Student: The target is a DUF2000 domain-containing protein: MFDTKIALIVRNDLATWQRLNVVAFLATGIASAVPEMLGKPYIDANGYEYGNMLGQPMLVFEGDLSGLQKAHRKAIEQDLTIIPYVHAMFSTGNDEDNRAVFLAEDANQLNLVGLALRGPKKAVDKAIKGLSLHQ

The starting minibinder is: SEKEYYFAKMIKYMEALNNLPDGDDEDTLKLKELILDAINYYYDLYGYGFAEDYLPTDTEDIIEAGLA

Predicted structure:
Amino acid sequence: MFDTKIALIVRNDLATWQRLNVVAFLATGIASAVPEMLGKPYIDANGYEYGNMLGQPMLVFEGDLSGLQKAHRKAIEQDLTIIPYVHAMFSTGNDEDNRAVFLAEDANQLNLVGLALRGPKKAVDKAIKGLSLHQ
Amino acid sequence: SEKEYYFAKMIKYMEALNNLPDGDDEDTLKLKELILDAINYYYDLYGYGFAEDYLPTDTEDIIEAGLA
Repeated sequence: MFDTKIALIVRNDLATWQRLNVVAFLATGIASAVPEMLGKPYIDANGYEYGNMLGQPMLVFEGDLSGLQKAHRKAIEQDLTIIPYVHAMFSTGNDEDNRAVFLAEDANQLNLVGLALRGPKKAVDKAIKGLSLHQ
Repeated sequence: SEKEYYFAKMIKYMEALNNLPDGDDEDTLKLKELILDAINYYYDLYGYGFAEDYLPTDTEDIIEAGLA
């Protein structure tokens, strides 16, 4: 059991496929940032070994743009692990272009469509206050 | 199921936190901390099936009284 928690946040005006894509990529960012939180490989009844997943729950929240930007500011203030996803990344074809469009954003007002946060439980709770759990 | 019960309790206290007025007075800060303790108690039960720290038995009653 960990003394930290993870919150994934999606913007509430996204189509279903966009929400799924954002959550999938944000989860990889969290796993990469804290590889010690990865669980053990799965083993089936025949002894075949599969991959592993994160050993910590990930709750998915939703909010509007201002809600995501508020969570982002609070996360910086609390020095949380932060993984962003901006709207312009839906229109790119590769990782280099993702970096370019992110760099072109106004850093004080990112056009966020997703945000992943990780850190001490109460610090994460304070950063996401006001957001609703995704239906 | 127990997992569904823990999830519902966790949500209940997350909503209570969202509805709590922004205030820096001692009573509001204390209530906020109790609500956070309850959220994370049920988060652990929901996510791990156990909690390392026990939630004091009066915590939920104190929260309900403070929200009244």

Tutor: Every structure and outcome here is a computed prediction, not a laboratory measurement.

Student: Could you help me understand how D37Q affects the binder's recognition of the target?

Tutor: Recognition is predicted to suffer. Asp37, in the binder's second helix, forms a salt bridge with target Lys122, whereas the mutant has no reliable pose. Neutral glutamine probably cannot replace that attraction.

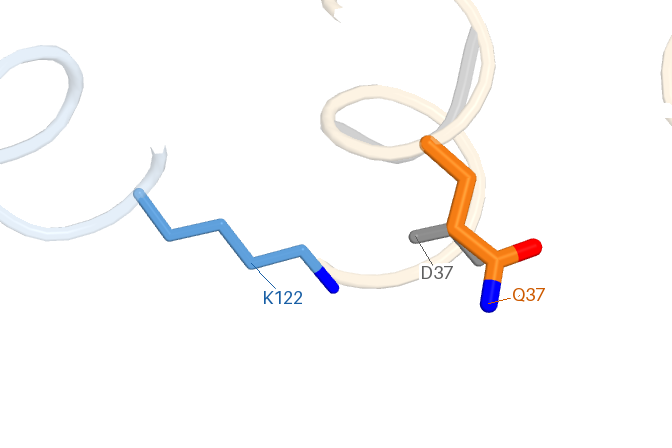
D37Q is overlaid on the starting pose near target Lys122, with the old side chain gray, the new one orange and the target's residues blue. In every panel, a dashed line is a polar contact in that particular model; the discussion ignores those that don't recur across predictions.

Student: What happens to affinity when E52Q is introduced?

Tutor: Predicted affinity holds steady. In a binder loop, Glu52 rests against target Met1; Gln52 instead touches target Phe2 and hydrogen bonds to its backbone. The trade seems even, and the starting design remains the baseline.

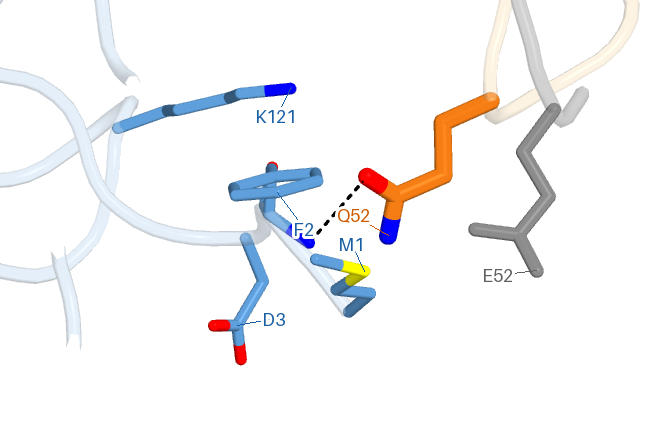
E52Q is shown with target Met1, Phe2, Asp3 and Lys121.

Student: Would the N40E mutant bind more weakly than the baseline, or more strongly?

Tutor: More weakly, the prediction suggests. Binder Asn40, in the second helix, hydrogen bonds to target Lys5 and Asp125 and lies against Lys121. The mutant cannot be placed with confidence, perhaps because glutamate loses the amide's hydrogen bond donor and repels Asp125.

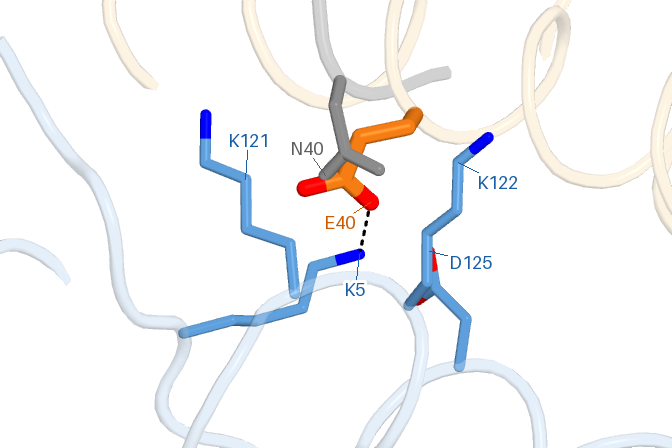
N40E is shown with target Lys5, Lys121, Lys122 and Asp125.

Student: Does P21E reduce binding?

Tutor: No, it increases predicted binding, and this mutant becomes the baseline. Neither residue at this loop position keeps steady contact with the target, but the backbones of binder Leu17 and Leu20 gain hydrogen bonds to target Lys129. Removing proline may free the loop to adjust.

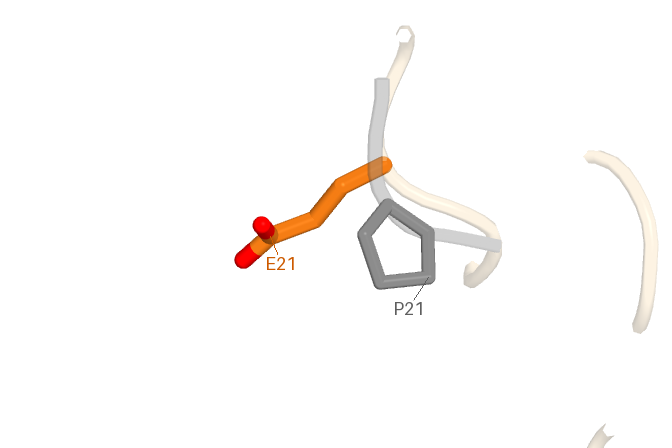
P21E is shown with no target residue close enough to draw.

Student: How does A51R affect recognition?

Tutor: Modelled recognition suffers. Binder Ala51, in a loop, only grazes target Met1, and with arginine the pose becomes uncertain. That faint contact explains little, though a long, positive side chain may suit this lysine-rich site poorly.

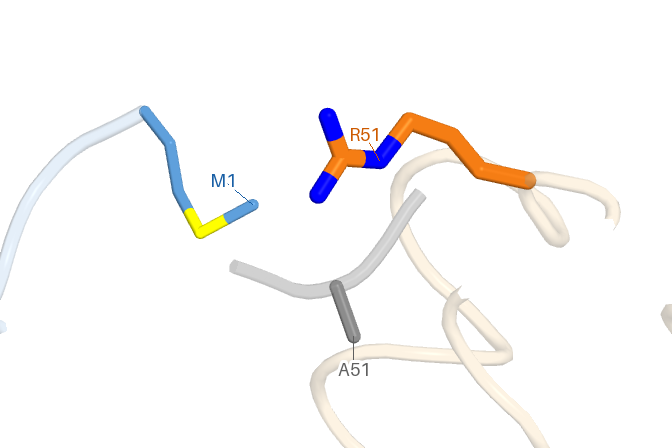
A51R is overlaid on the baseline pose near target Met1.

Student: What does L36Y do to affinity?

Tutor: Computed affinity falls. In the binder's second helix, tyrosine meets target Lys122, Asp125 and Lys126, just as leucine does. Binder Tyr43 gains a hydrogen bond to the backbone of target Pro57, but the backbone bonds to target Lys129 disappear, as does binder Glu33's salt bridge with target Lys126. The larger ring may shift the binder.

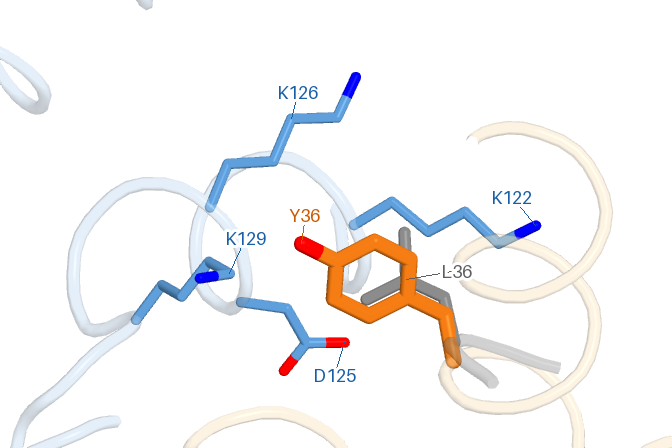
L36Y is shown with target Lys122, Asp125, Lys126 and Lys129.

Student: Would Y48D make binding weaker or stronger?

Tutor: Far weaker, by prediction. Tyr48, late in the binder's second helix, lies against target Met1, Phe2 and Pro57, and the mutant finds no dependable pose. A short, charged side chain presumably cannot cover this hydrophobic patch.

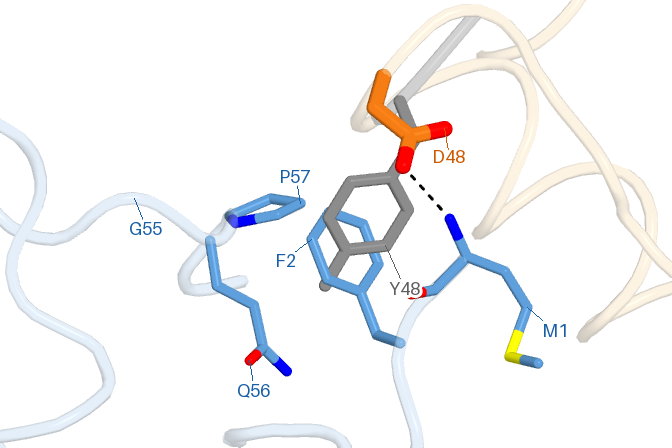
Y48D is shown with target Met1, Phe2, Gly55, Gln56 and Pro57.

Student: Does G47F reduce binding?

Tutor: No, predicted binding increases greatly, and the substitution joins the baseline. Gly47, in the binder's second helix, hardly reaches target Pro57, while Phe47 settles against both Pro57 and Leu59. Binder Tyr43 loses its contact with Pro57, but the new ring probably more than compensates by covering nonpolar surface that glycine leaves open.

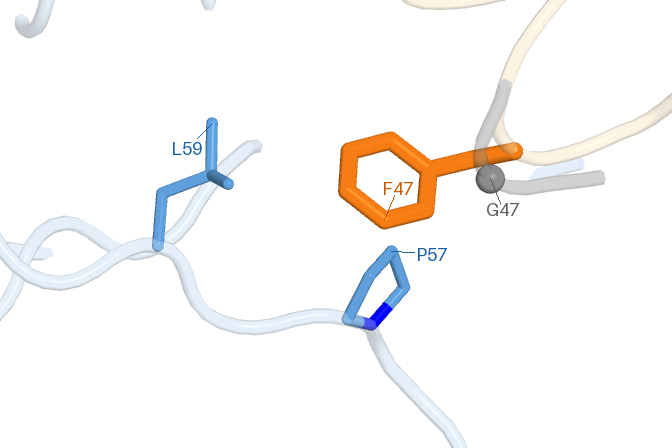
G47F is shown with target Pro57 and Leu59.

Student: I wonder what L36T does to recognition.

Tutor: It is expected to suffer. Binder Thr36 still touches target Lys122 and Asp125 but loses leucine's contact with Lys126. Since tyrosine also fares worse, leucine's intermediate size may fit best.

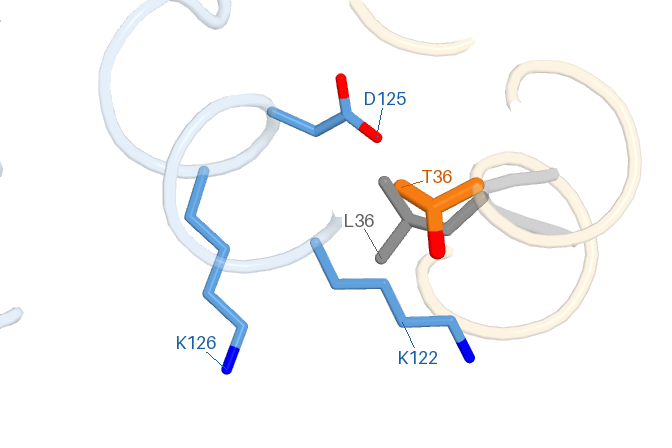
L36T is shown with target Lys122, Asp125 and Lys126.

Student: What happens to affinity with L17F?

Tutor: Predicted affinity falls sharply. Leu17, in the binder's first helix, leans on target Lys129 and hydrogen bonds to it through the backbone. The mutant has no trustworthy pose, so I can only infer that a rigid ring fits poorly here.

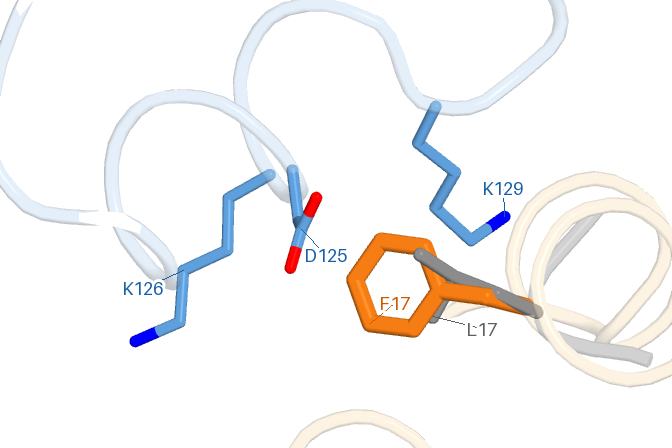
L17F is overlaid on the baseline pose near target Asp125, Lys126 and Lys129.

Student: Is the K32E mutant a weaker binder than the baseline, or a stronger one?

Tutor: Stronger, by prediction, so it becomes the baseline. Lys32, in the binder's second helix, has no lasting target contact, and Glu32 only brushes target Lys126. Binder Leu17 gains contact with target Asp125 but loses its backbone bond to Lys129. The benefit may be electrostatic, as a negative charge replaces a positive one near the target's lysines.

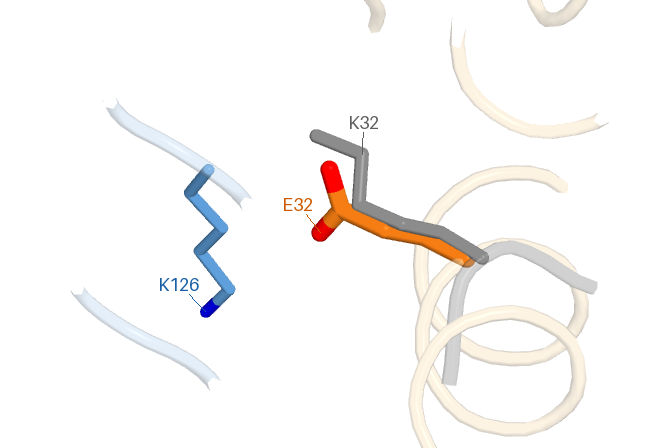
K32E is shown with target Lys126.

Student: Does E21K reduce binding?

Tutor: No, modelled binding holds, and the baseline keeps Glu21. Either residue in this binder loop merely skims target Lys129. That opposite charges fare alike suggests the earlier gain here comes from losing proline.

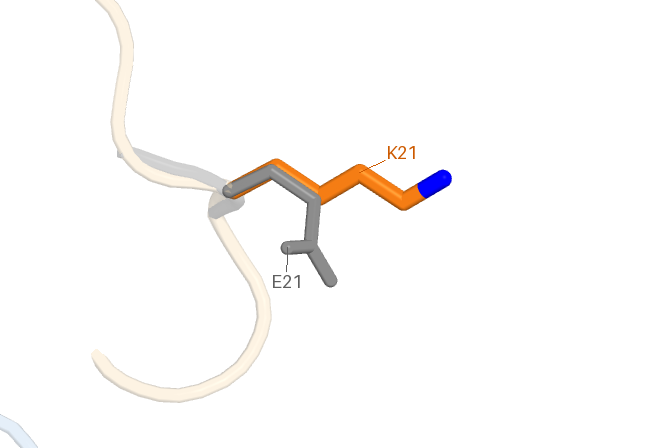
E21K is shown with no target residue close enough to draw.

Student: Could you explain the effect of N18M on recognition?

Tutor: Predicted recognition suffers badly. Asn18, in the binder's first helix, touches target Gly130 and hydrogen bonds to the backbones of Gly130 and Leu131. Methionine lies against target Leu131 and Ser132 without those bonds, a likely cause of the drop. Binder Glu32 gains a salt bridge with target Lys129, but binder Phe7 and Met10 lose touch with target Leu133 and Leu59, respectively.

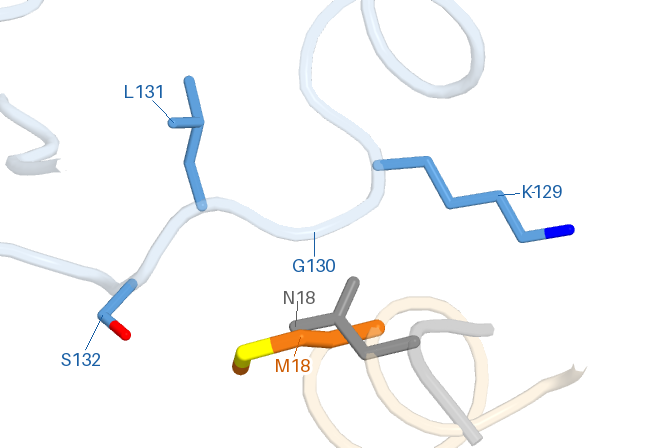
N18M is shown with target Lys129, Gly130, Leu131 and Ser132.

Student: How does affinity respond to G66A?

Tutor: Computed affinity holds steady, and the baseline is unchanged. Neither glycine nor alanine at this spot in the binder's third helix makes persistent target contact, which probably explains the indifference.

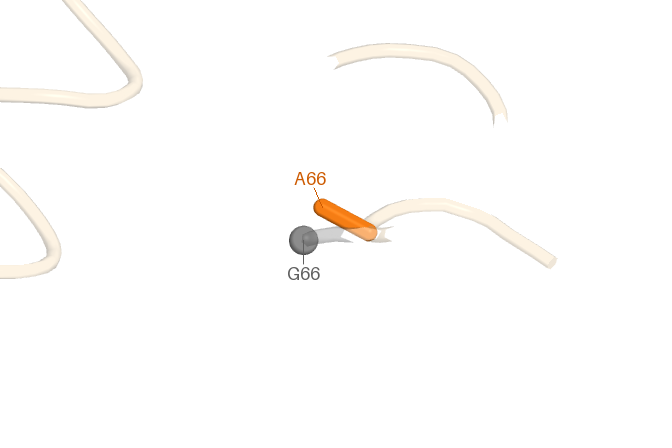
G66A is shown with no target residue close enough to draw.

Student: Would the Y48M mutant bind more weakly or more strongly?

Tutor: More weakly, as modelled. Binder Met48 keeps tyrosine's contacts with target Phe2 and Pro57 but loses Met1, and binder Met10 parts from target Leu59. Methionine seems to suit this hydrophobic patch better than aspartate does, while covering less of it than the aromatic ring.

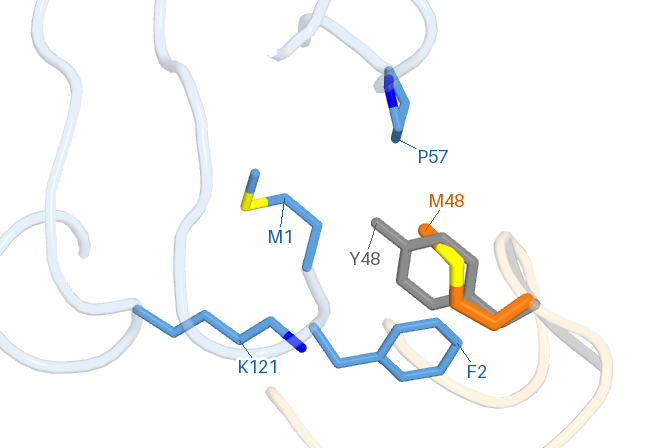
Y48M is shown with target Met1, Phe2, Pro57 and Lys121.

Student: Does Y43D reduce binding?

Tutor: Yes, it reduces predicted binding. Tyr43, in the binder's second helix, rests against target Lys5, Leu59 and Lys121, whereas Asp43 only forms a salt bridge with Lys5. The charge pair apparently cannot repay the lost packing.

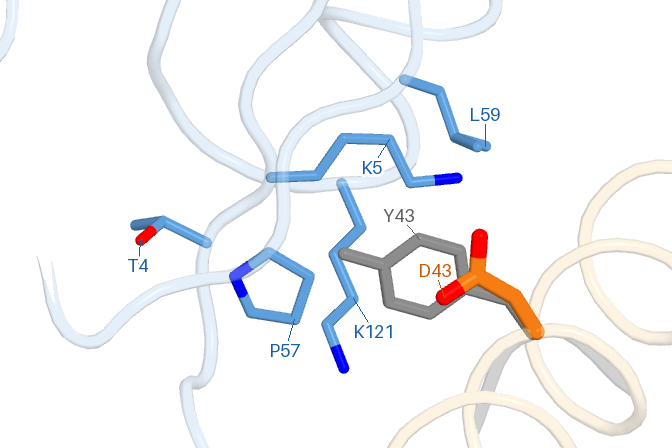
Y43D is shown with target Thr4, Lys5, Pro57, Leu59 and Lys121.

Student: What is the effect of N18L on recognition?

Tutor: Recognition is predicted to suffer. Binder Leu18 touches target Phe61, Ile128, Leu131 and Ser132 and bonds backbone to backbone with Gly130, but asparagine's side-chain hydrogen bonds are gone. Binder Met14 gains contact with target Leu133, and binder Glu32 a salt bridge with target Lys129. Meanwhile, binder Phe7 and Met10 lose their packing, and Leu20 its backbone bond. As with methionine, new nonpolar contacts seem unable to replace the amide's anchoring.

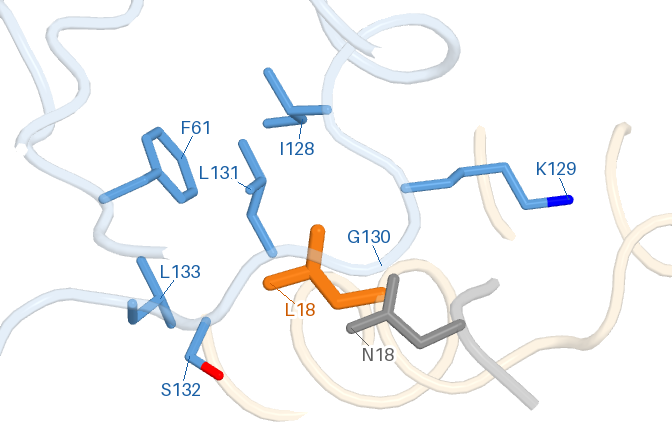
N18L is shown with target Phe61 and the stretch from Ile128 to Leu133.

Student: Which design comes out best overall?

Tutor: The one carrying P21E, K32E and G47F. It has a confidently modelled interface and is predicted to bind far better than the start: SEKEYYFAKMIKYMEALNNLEDGDDEDTLKLEELILDAINYYYDLYFYGFAEDYLPTDTEDIIEAGLA

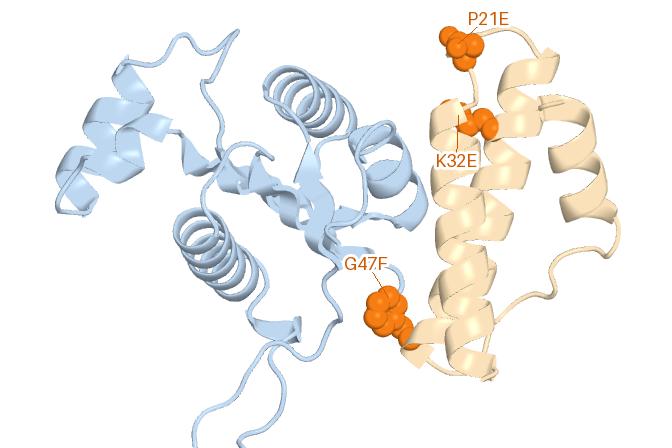
The whole final complex is shown with the target pale blue, the binder pale orange and the side chains that differ from the start as orange spheres.

Student: So what does this target want from a binder?

Tutor: The predictions favor aromatic cover for the target's hydrophobic patch. Binder Phe47 lies on target Pro57 and Leu59, binder Tyr48 on target Met1, Phe2 and Pro57, and binder Tyr43 on target Leu59 and neighbouring lysines. Binder Phe7, Met10, Ile11 and Met14 add packing against target Leu59, Phe61 and Leu133, though no substitution tests them.

They also favor asparagine at binder position 18, bonding to the backbone of target Gly130 and Leu131, and at 40, linking target Lys5 and Asp125. Acidic side chains suit the target's lysines: the evidence is most direct for binder Asp37 and Glu32, while Asp22, Glu33 and Asp44 form further modelled salt bridges. Leucine is preferred at binder positions 17 and 36, and either glutamate or lysine over proline at 21.

In the binder, the predictions argue against aromatic rings at 17 and 36, threonine at 36, hydrophobic replacements for Asn18, glutamine at 37, methionine at 48 and arginine at 51. Even at this lysine-rich site, they disfavor acids at 40, 43 and 48, where hydrogen bonding or broad packing appears to matter more than charge.